Q: The target is cold shock protein CspA from Rhizobium meliloti: MNSGTVKWFNSTKGFGFIQPDDGATDVFVHASAVERAGMRSLVEGQKVTYDIVRDTKSGKSSADNLRAA

The starting antibody Fv is: VH: QVQLQQSGPRLVRPSQTLSLTCAISGDSINRKGGIWSWIRQSPSRGLEWLGRTIYYKDFYNDYAVSVKSRITVNPDTSRNQFTLQLNSVTPEDTALYYCARDPDSDSDDSYIDLDYWGQGTLVTVSS VL: QSALTQPASVSGSPGQSITISCTGTSSFVIDDGSLNWYQQHPDKAPKVLLYEVSKRPSGVSSRFSGSKSGNTASLTISGLQAEDQADYHCSSRGGGEYLVFGGGTKLTVL

Computed backbone of the complex, before any changes:
């Protein structure tokens, strides 16, 4: 289980970043993951839990299965 | 002034890969928070956003669902450009292709999408 | 078919006001923060006209205004001029996509 704090989220552009609590590299979060979680948006400083999903094509990771912490 | 100059072939055969380049002047592809998109326009489907590359300490890609399995957008910092690759094209991919920039945000509130556009490249997919 | 519906064409006379609508489907709720309008003259790339429903970028005439009621956004052009003859496109984030465009509206100035 991963936990972190929303660093910023731009609802107009449809993405943002989460700062992991364990100090790991910031995690990309797409607006579609926010919508799948039943949330309208994210705000700076919001605490969340999430899974990290890796795109095998690009090797990049993103947050999914978001939940309020 | 920001300018986006497109290049690439105008005729592509079915099943091949469509490949276009967008060269940037007056801005940097790796400007913090930079977002660079490809859009196409056809009479039957109008304007369609295809995908983008997003710079935030590294590059992240985001693609339209309709083309996600076939598209790659590649940034190239050494040449200050980004490319579109669309695999396995069919005649339905015939369109006028544009690259475009989203402007940087001065905070978490970036409001304008696609403020500068390339000149457009008409790509025909046929035998 | 686009999830954003615009009329195919609209016409007006110089000096009049006209309104172009952009309506989301029941499964596509227009997002105020990403609702944009673009103007496209023949053989030219689109140019951003309005963003966030009603905000104008620097250099865009105050004759262009926007509003939204429910799931329908509207672009109003007042004091219609010949150079306003163009295609107009709305766009919005939604449906899991960063950006979806409406089908476009051709404005004819008679």
């Amino acid at each position: 289980m991963n936990s972190g704090t929303v660093k910023w989220f731009n609802s107009t552009k449809g993405f943002g970043f989460i700062q992991p609590d364990d100090g790991a590299t910031d995690v990309f979060v797409h607006a579609s993951a926010v919508e799948r979680a039943g949330m309208r948006s994210l705000v700076e400083g919001q605490k969340v839990t999430y899974d990290i999903v890796r795109d095998t094509k690009s090797g990049k990771s993103s947050a999914d299965n978001l939940r309020a912490a | 002034q920001v300018q986006l100059q497109q290049s690439g072939p105008r005729l592509v055969r079915p099943s091949q890969t469509l490949s276009l380049t967008c060269a940037i002047s007056g801005d940097s592809i790796n400007r913090k928070g930079g977002i660079w998109s490809w859009i196409r326009q056809s009479p039957s489907r109008g304007l369609e956003w295809l995908g983008r590359t997003i710079y935030y300490k590294d590059f992240y890609n985001d693609y339209a669902v309709s083309v996600k399995s076939r598209i790659t957008v590649n940034p190239d910092t050494s040449r200050n450009q980004f490319t579109l690759q669309l695999n396995s094209v069919t005649p339905e991919d015939t369109a006028l292709y544009y690259c475009a920039r989203d402007p940087d945000s001065d905070s978490d509130d970036s409001y304008i999408d696609l403020d500068y556009w390339g000149q457009g490249t008409l790509v025909t997919v046929s035998s | 078919q686009s999830a954003l519906t615009q009329p195919a064409s609209v016409s007006g006379s110089p000096g009049q006001s006209i309104t172009i609508s952009c309506t989301g489907t029941s499964s596509f709720v227009i997002d105020d923060g990403s609702l944009n309008w673009y103007q496209q003259h023949p053989d030219k790339a689109p140019k951003v006209l309005l963003y966030e429903v009603s905000k104008r970028p620097s250099g865009v005439s105050s004759r262009f205004s926007g509003s939204k009621s429910g799931n329908t956004a509207s672009l109003t052009i007042s004091g219609l001029q010949a150079e306003d003859q163009a295609d107009y496109h709305c766009s919005s984030r939604g449906g899991g996509e960063y950006l979806v465009f409406g089908g476009g509206t051709k404005l004819t100035v008679l």

Where do they meet?

A: On a strand surface bearing the target's Trp8, Phe15, Phe17 and Phe28, and a neighbouring loop holding Lys13. CDR-H2 covers the aromatic rings, while CDR-H3 and CDR-L3 flank the lysine. Binder residues are marked HC (heavy chain) or LC (light chain), unmarked residues are the target's, and numbering is sequential along each chain. All structures and binding effects here are computed, not measured.

Q: What does HC Ile35Val + HC Lys57Arg do?

A: Computed binding holds about level, so the start remains the baseline. The shorter valine keeps Phe15 but no longer reaches Lys13. Arginine, like lysine, pairs with Asp26 while sitting near the positive Lys7.

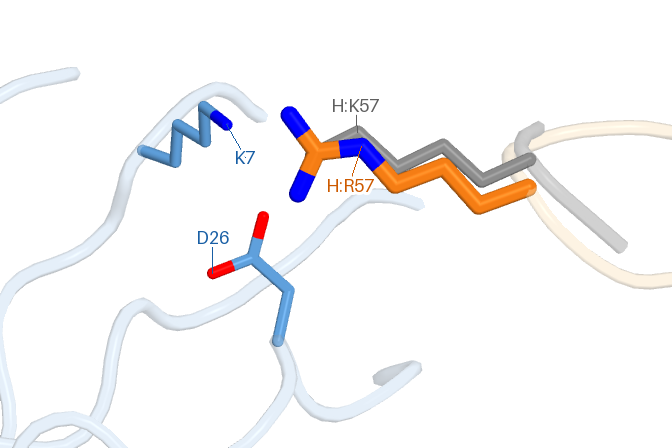
HC Lys57Arg is shown with the old side chain gray, the new one orange, and target Lys7 and Asp26 blue. Only one of the repeated predictions is pictured each time, with dashes for its possible hydrogen bonds; the text follows the consensus of the predictions, so the two can differ.

Q: And HC Gly33Tyr + HC Lys57Arg + HC Asp102Leu + LC Phe28Asp?

A: The modelled interaction gets weaker. The tyrosine packs against and hydrogen-bonds to Trp8, but Lys13 loses its salt bridges to HC Asp102 and HC Asp113, which may outweigh that gain. LC position 28 stays clear of the target.

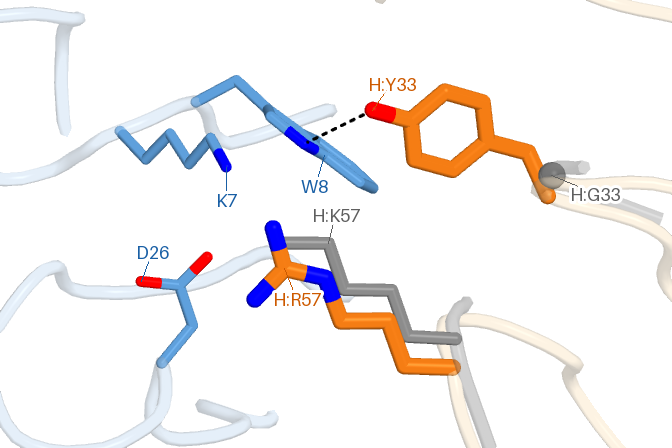
HC Lys57Arg and HC Gly33Tyr appear with target Lys7, Trp8 and Asp26.

Q: What about HC Ile54Phe + LC Gly96Asn?

A: Predicted affinity is essentially unchanged, and neither replacement is kept. Phenylalanine covers Phe15 and Phe28 as isoleucine does. LC position 96 trades a backbone hydrogen bond to Glu35 for packing against Ser32.

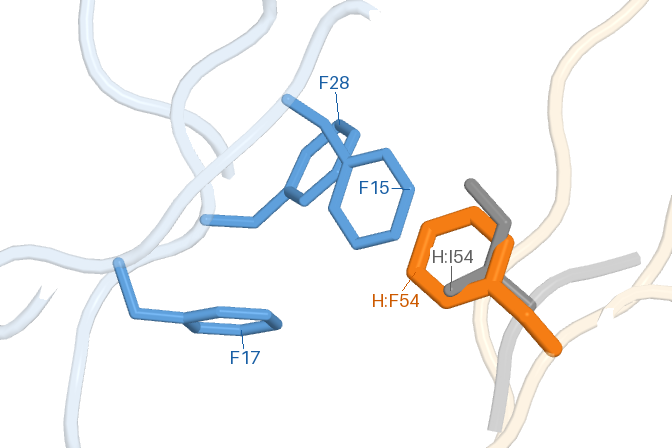
HC Ile54Phe is drawn with target Phe15, Phe17 and Phe28.

Q: How does HC Gly33Tyr + HC Pro103Leu + HC Ser110Gly + HC Leu114Ala fare?

A: Computed binding goes down sharply. The original residues at most graze the target, and the mutant cannot be placed reliably, so contacts offer no explanation. Removing a proline and adding a glycine might loosen CDR-H3.

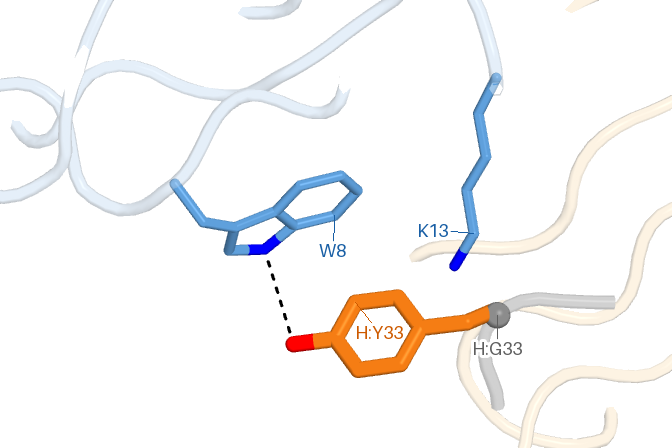
HC Gly33Tyr appears with target Trp8 and Lys13.

Q: What happens with HC Tyr56Met + LC Glu52Gln?

A: The pair is expected to reduce affinity. Methionine still lies against Trp8 and Phe17 but lacks tyrosine's hydrogen bond to Lys7. That loss is a plausible cause, although the glutamine, now brushing Thr12, could contribute.

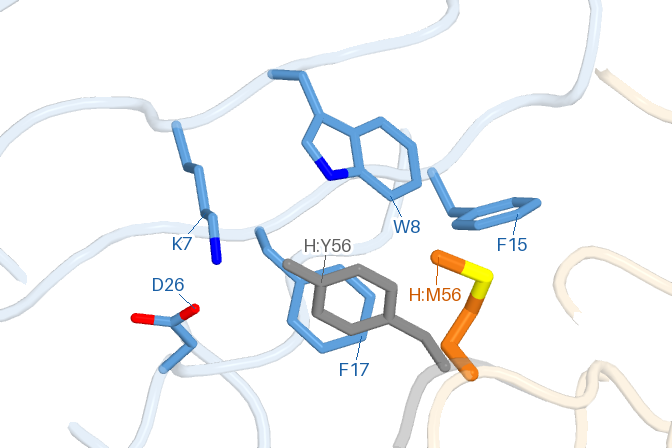
HC Tyr56Met is shown among target Lys7, Trp8, Phe15, Phe17 and Asp26.

Q: And HC Pro103Leu + HC Ser110Gly + LC Phe28Tyr + LC Tyr98Phe?

A: Computed binding goes down. HC Leu103 gains a backbone hydrogen bond to Lys13, LC Phe98 preserves the packing there, and LC Tyr28 stays unengaged. HC position 110 loses only faint contacts, and LC Gly33 loses its bond to Thr12. No single cause stands out.

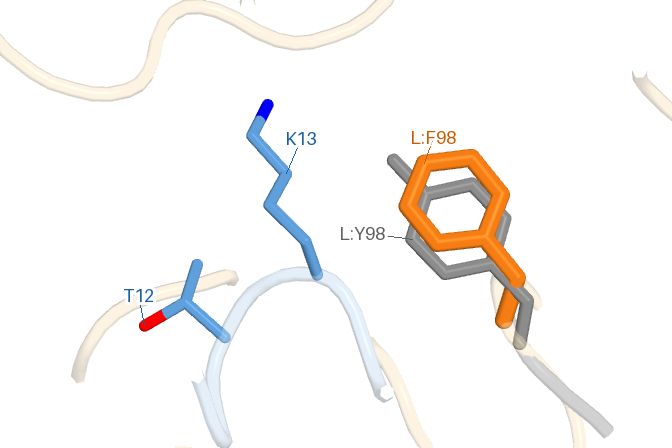
LC Tyr98Phe is drawn with target Thr12 and Lys13.

Q: What does HC Asp108Thr + HC Asp109Tyr do?

A: The modelled interaction gets stronger, and this mutant becomes the baseline. Both CDR-H3 aspartates only graze Asn10. Now the threonine brushes Trp8, Phe9 and Asn10, the backbones of HC Tyr109 and HC Ser107 bond to Asn10, and HC Arg52 and HC Ser105 pack against Phe15. Shedding charge may help this acidic loop settle against the target.

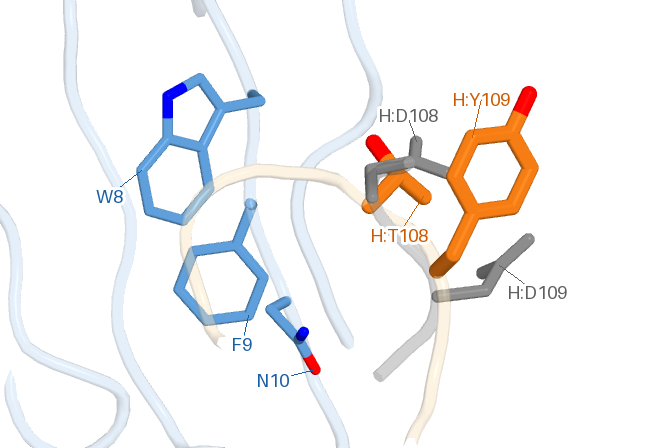
HC Asp108Thr + HC Asp109Tyr appears with target Trp8, Phe9 and Asn10.

Q: How about HC Ile54Trp?

A: It is expected to reduce affinity. Tryptophan still meets Phe15 and Phe28, but CDR-H3 loses hydrogen bonds to Asn10 and Thr12. Since phenylalanine seems tolerated here, the larger ring system may be enough to shift the fit.

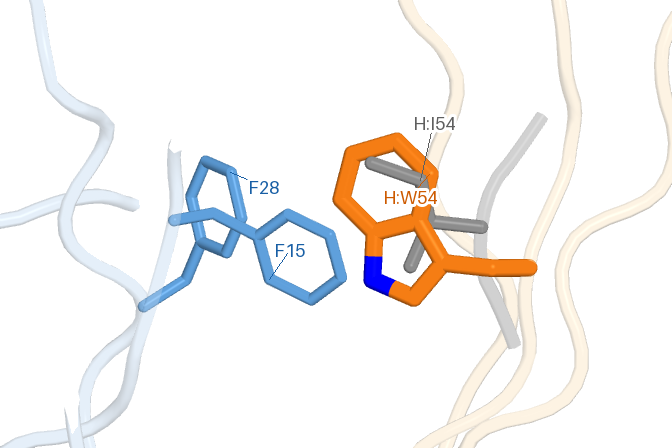
HC Ile54Trp is shown with target Phe15 and Phe28.

Q: And HC Arg52Ser + HC Ser105Leu + HC Thr108Met + HC Ile112Trp?

A: The modelled interaction gets much weaker, and no dependable complex emerges. In the baseline, HC Arg52 bonds to the Lys13 backbone and leans on Phe15, with HC Ser105 and HC Ile112 also meeting Lys13. Either losing the arginine or crowding that area could be responsible.

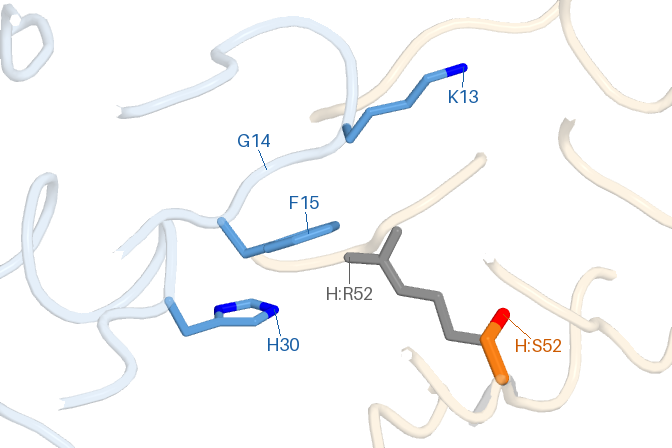
HC Arg52Ser is drawn with target Lys13, Gly14, Phe15 and His30.

Q: What does LC Arg93His do?

A: Computed binding goes down. Arginine bonds to the Ser11 backbone and forms a salt bridge with Glu35, whereas histidine merely skims Ala31. Shorter and mostly neutral, it probably cannot serve those partners.

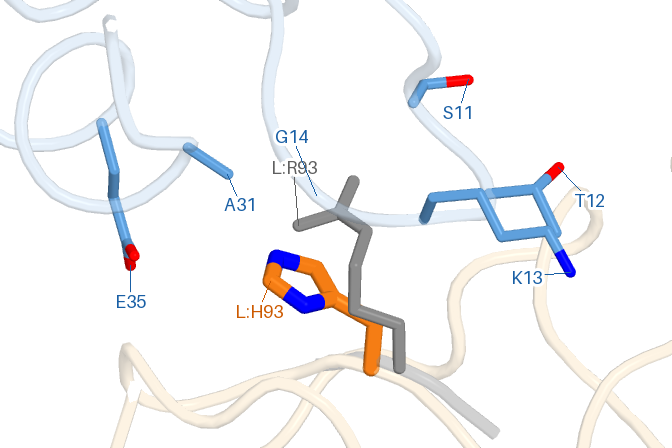
LC Arg93His appears with target residues including Ser11, Ala31 and Glu35.

Q: What about HC Arg52Tyr + HC Ser110Thr?

A: This is expected to reduce affinity greatly. Tyrosine keeps the Phe15 packing but drops the bond to the Lys13 backbone, while threonine holds Thr12 through its own backbone. CDR-H3 bonds to Asn10 also disappear. Packing alone seems insufficient at HC position 52, though the two replacements are not separated.

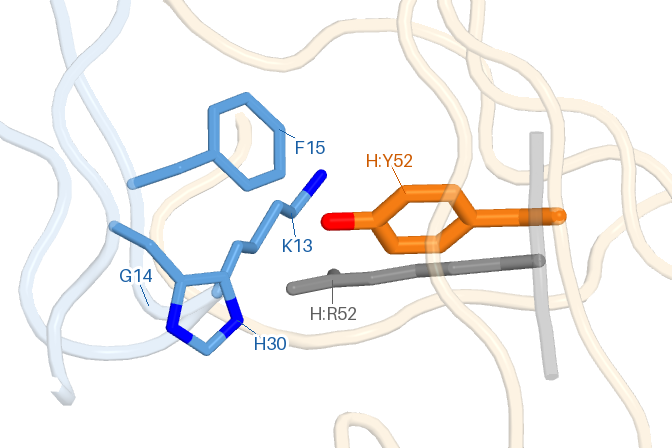
HC Arg52Tyr is shown with target Lys13, Gly14, Phe15 and His30.

Q: And HC Asp102Glu + HC Thr108Asp + HC Ser110Glu + LC Tyr98Phe?

A: The modelled interaction gets weaker. HC Glu110 bonds to Thr12 and LC Phe98 still meets Lys13, but that lysine loses its salt bridges to HC positions 102 and 113. HC Asp108 also lands near the negative Glu44. Poorer charge pairing is a likely reason.

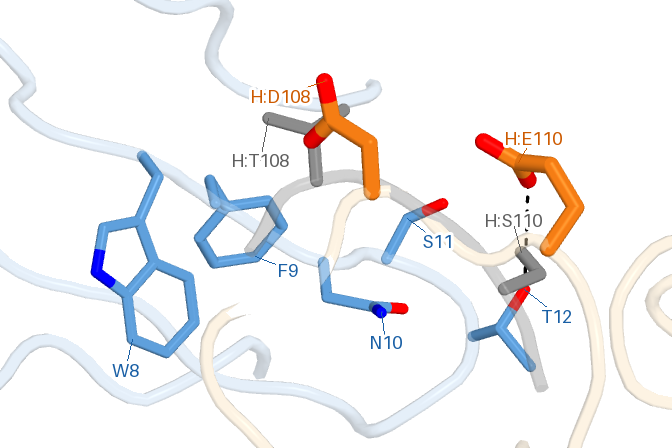
HC Ser110Glu and HC Thr108Asp appear with target Trp8 through Thr12.

Q: How does HC Arg52Leu + HC Tyr56Ile + HC Phe59Gln + HC Tyr60Glu fare?

A: Computed binding goes down steeply, with no trustworthy placement. The baseline residues bond to Lys13, Lys7 and Lys60 and cover the target's aromatic surface. Removing so much of CDR-H2's contact chemistry probably matters, but no one replacement can be blamed.

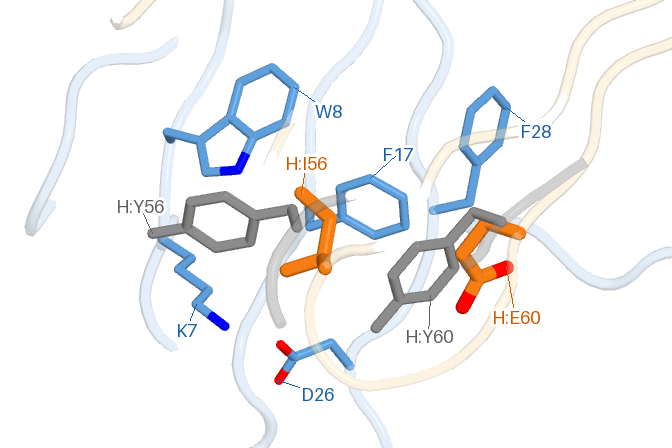
HC Tyr56Ile and HC Tyr60Glu appear with target Lys7, Trp8, Phe17, Asp26 and Phe28, the old binder overlaid on the new pose.

Q: What does HC Gly33Tyr do alone?

A: Computed binding goes up slightly, and the replacement joins the baseline. Glycine offers no lasting contact, while tyrosine reaches from CDR-H1 to pack against Trp8. Lost CDR-H3 bonds to Asn10 and Thr12 may limit the benefit.

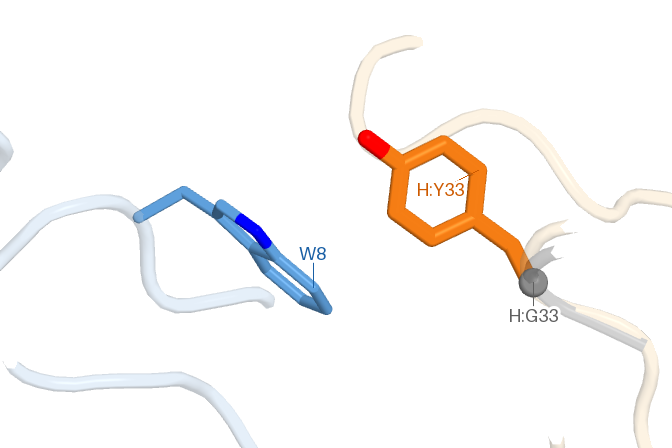
HC Gly33Tyr is drawn with target Trp8.

Q: And HC Lys57Arg + HC Ser110Gly + HC Leu114Ala + LC Asp32Lys?

A: Together they are expected to enhance affinity, and all enter the baseline. The contacts do not show why. Arginine keeps the Asp26 salt bridge, glycine gives up a bond to Asn10, and the other two stay off the target. HC Tyr33 even loses its Trp8 packing.

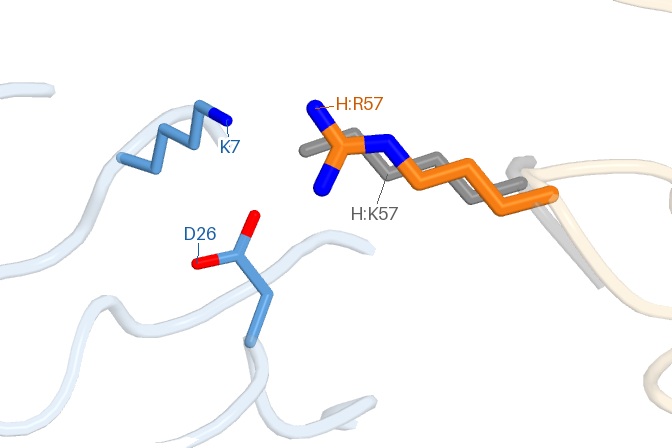
HC Lys57Arg is shown with target Lys7 and Asp26.

Q: What happens with HC Thr108Asp + HC Tyr109Asp?

A: The modelled interaction gets far weaker. Neither restored aspartate engages the target, and the backbone bond that HC Tyr109 makes to Lys13 in this baseline disappears. This again suggests that the acidic pair suits the loop poorly, without showing which position matters more.

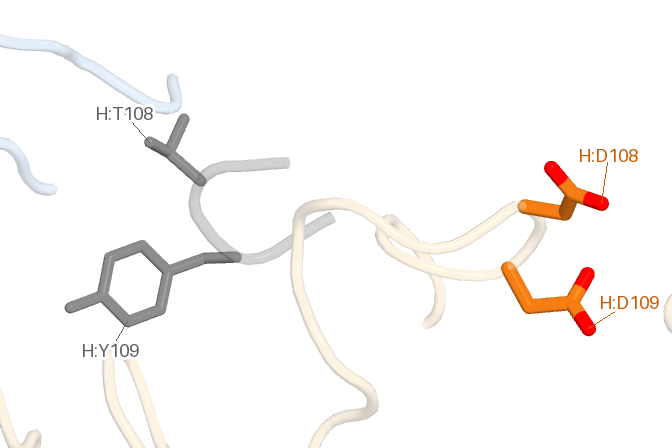
HC Thr108Asp + HC Tyr109Asp is shown with the old binder overlaid on the new pose and no target residue near enough to draw.

Q: What about HC Arg52Thr + LC Gly33His?

A: Computed binding goes down a long way, and the complex becomes uncertain. The baseline's bonds from HC Arg52 to the Lys13 backbone and from LC Gly33 to Thr12 are both at risk. The earlier mutants cast suspicion on losing the arginine, though it is never replaced alone.

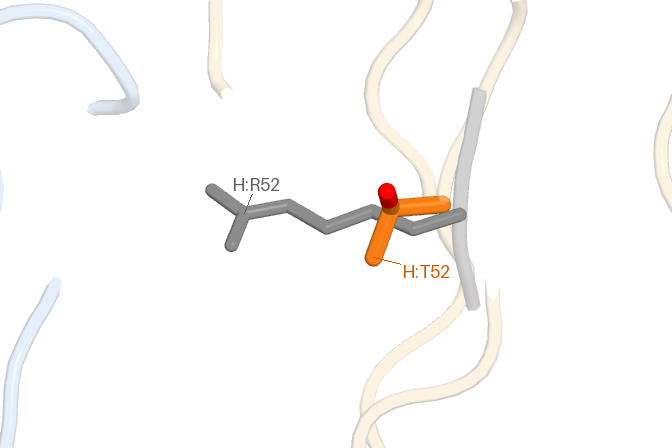
HC Arg52Thr appears with the old binder superimposed on the new pose and no target residue within drawing range.

Q: And HC Tyr111Gly?

A: The modelled interaction gets weaker. The tyrosine has no persistent target contact, and glycine only brushes Lys13. Elsewhere, HC Tyr33 takes over Trp8 from HC Tyr56, and LC Arg93 loses its Ser11 bond. The removed ring may support the shape of CDR-H3.

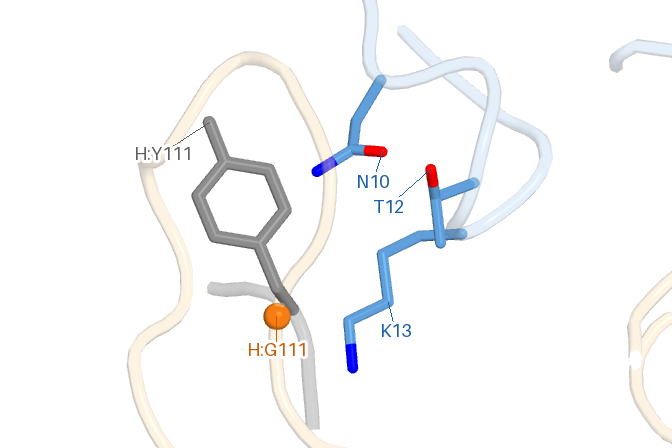
HC Tyr111Gly is drawn with target Asn10, Thr12 and Lys13.

Q: Which design comes out best overall?

A: The one carrying HC Gly33Tyr + HC Lys57Arg + HC Asp108Thr + HC Asp109Tyr + HC Ser110Gly + HC Leu114Ala + LC Asp32Lys. Its computed binding is far stronger than the start's, and its interface is confidently predicted. Its sequence is: VH: QVQLQQSGPRLVRPSQTLSLTCAISGDSINRKYGIWSWIRQSPSRGLEWLGRTIYYRDFYNDYAVSVKSRITVNPDTSRNQFTLQLNSVTPEDTALYYCARDPDSDSTYGYIDADYWGQGTLVTVSS VL: QSALTQPASVSGSPGQSITISCTGTSSFVIDKGSLNWYQQHPDKAPKVLLYEVSKRPSGVSSRFSGSKSGNTASLTISGLQAEDQADYHCSSRGGGEYLVFGGGTKLTVL

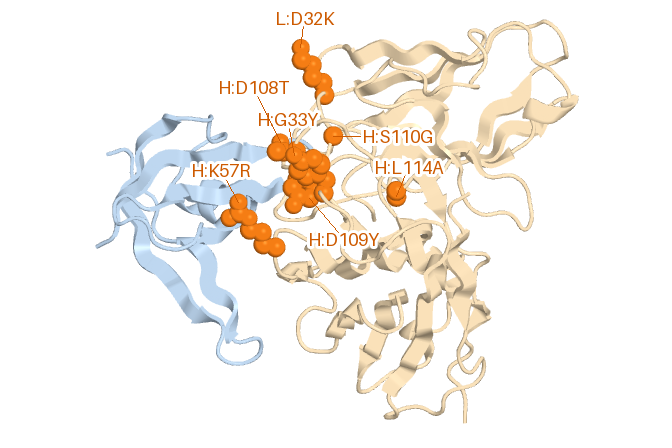
The whole final complex shows the target in pale blue, the binder in pale orange, and side chains that differ from the start as orange spheres.

Q: So what does this target want from a binder?

A: The predictions favor hydrophobic cover for its aromatic face: HC Ile35 on Phe15, HC Ile54 on Phe15 and Phe28, HC Tyr56 on Trp8 and Phe17, and HC Tyr60 on Phe17 and Phe28. Tyrosine at HC position 33 adds a little. They also favor surrounding Lys13, with HC Arg52 bonding to its backbone, HC Asp102 matching its charge and LC Tyr98 packing against it. At the edges, complementary charges pair LC Arg93 with Glu35, HC Arg57 with Asp26 and HC Asp58 with Lys60.

The modelled preference is for threonine and tyrosine over paired aspartates at HC positions 108 and 109, and against tryptophan at HC position 54, histidine at LC position 93 and glycine at HC position 111. On the evidence of combined replacements, the predictions also favor keeping HC Asp102, HC Tyr56 and especially HC Arg52.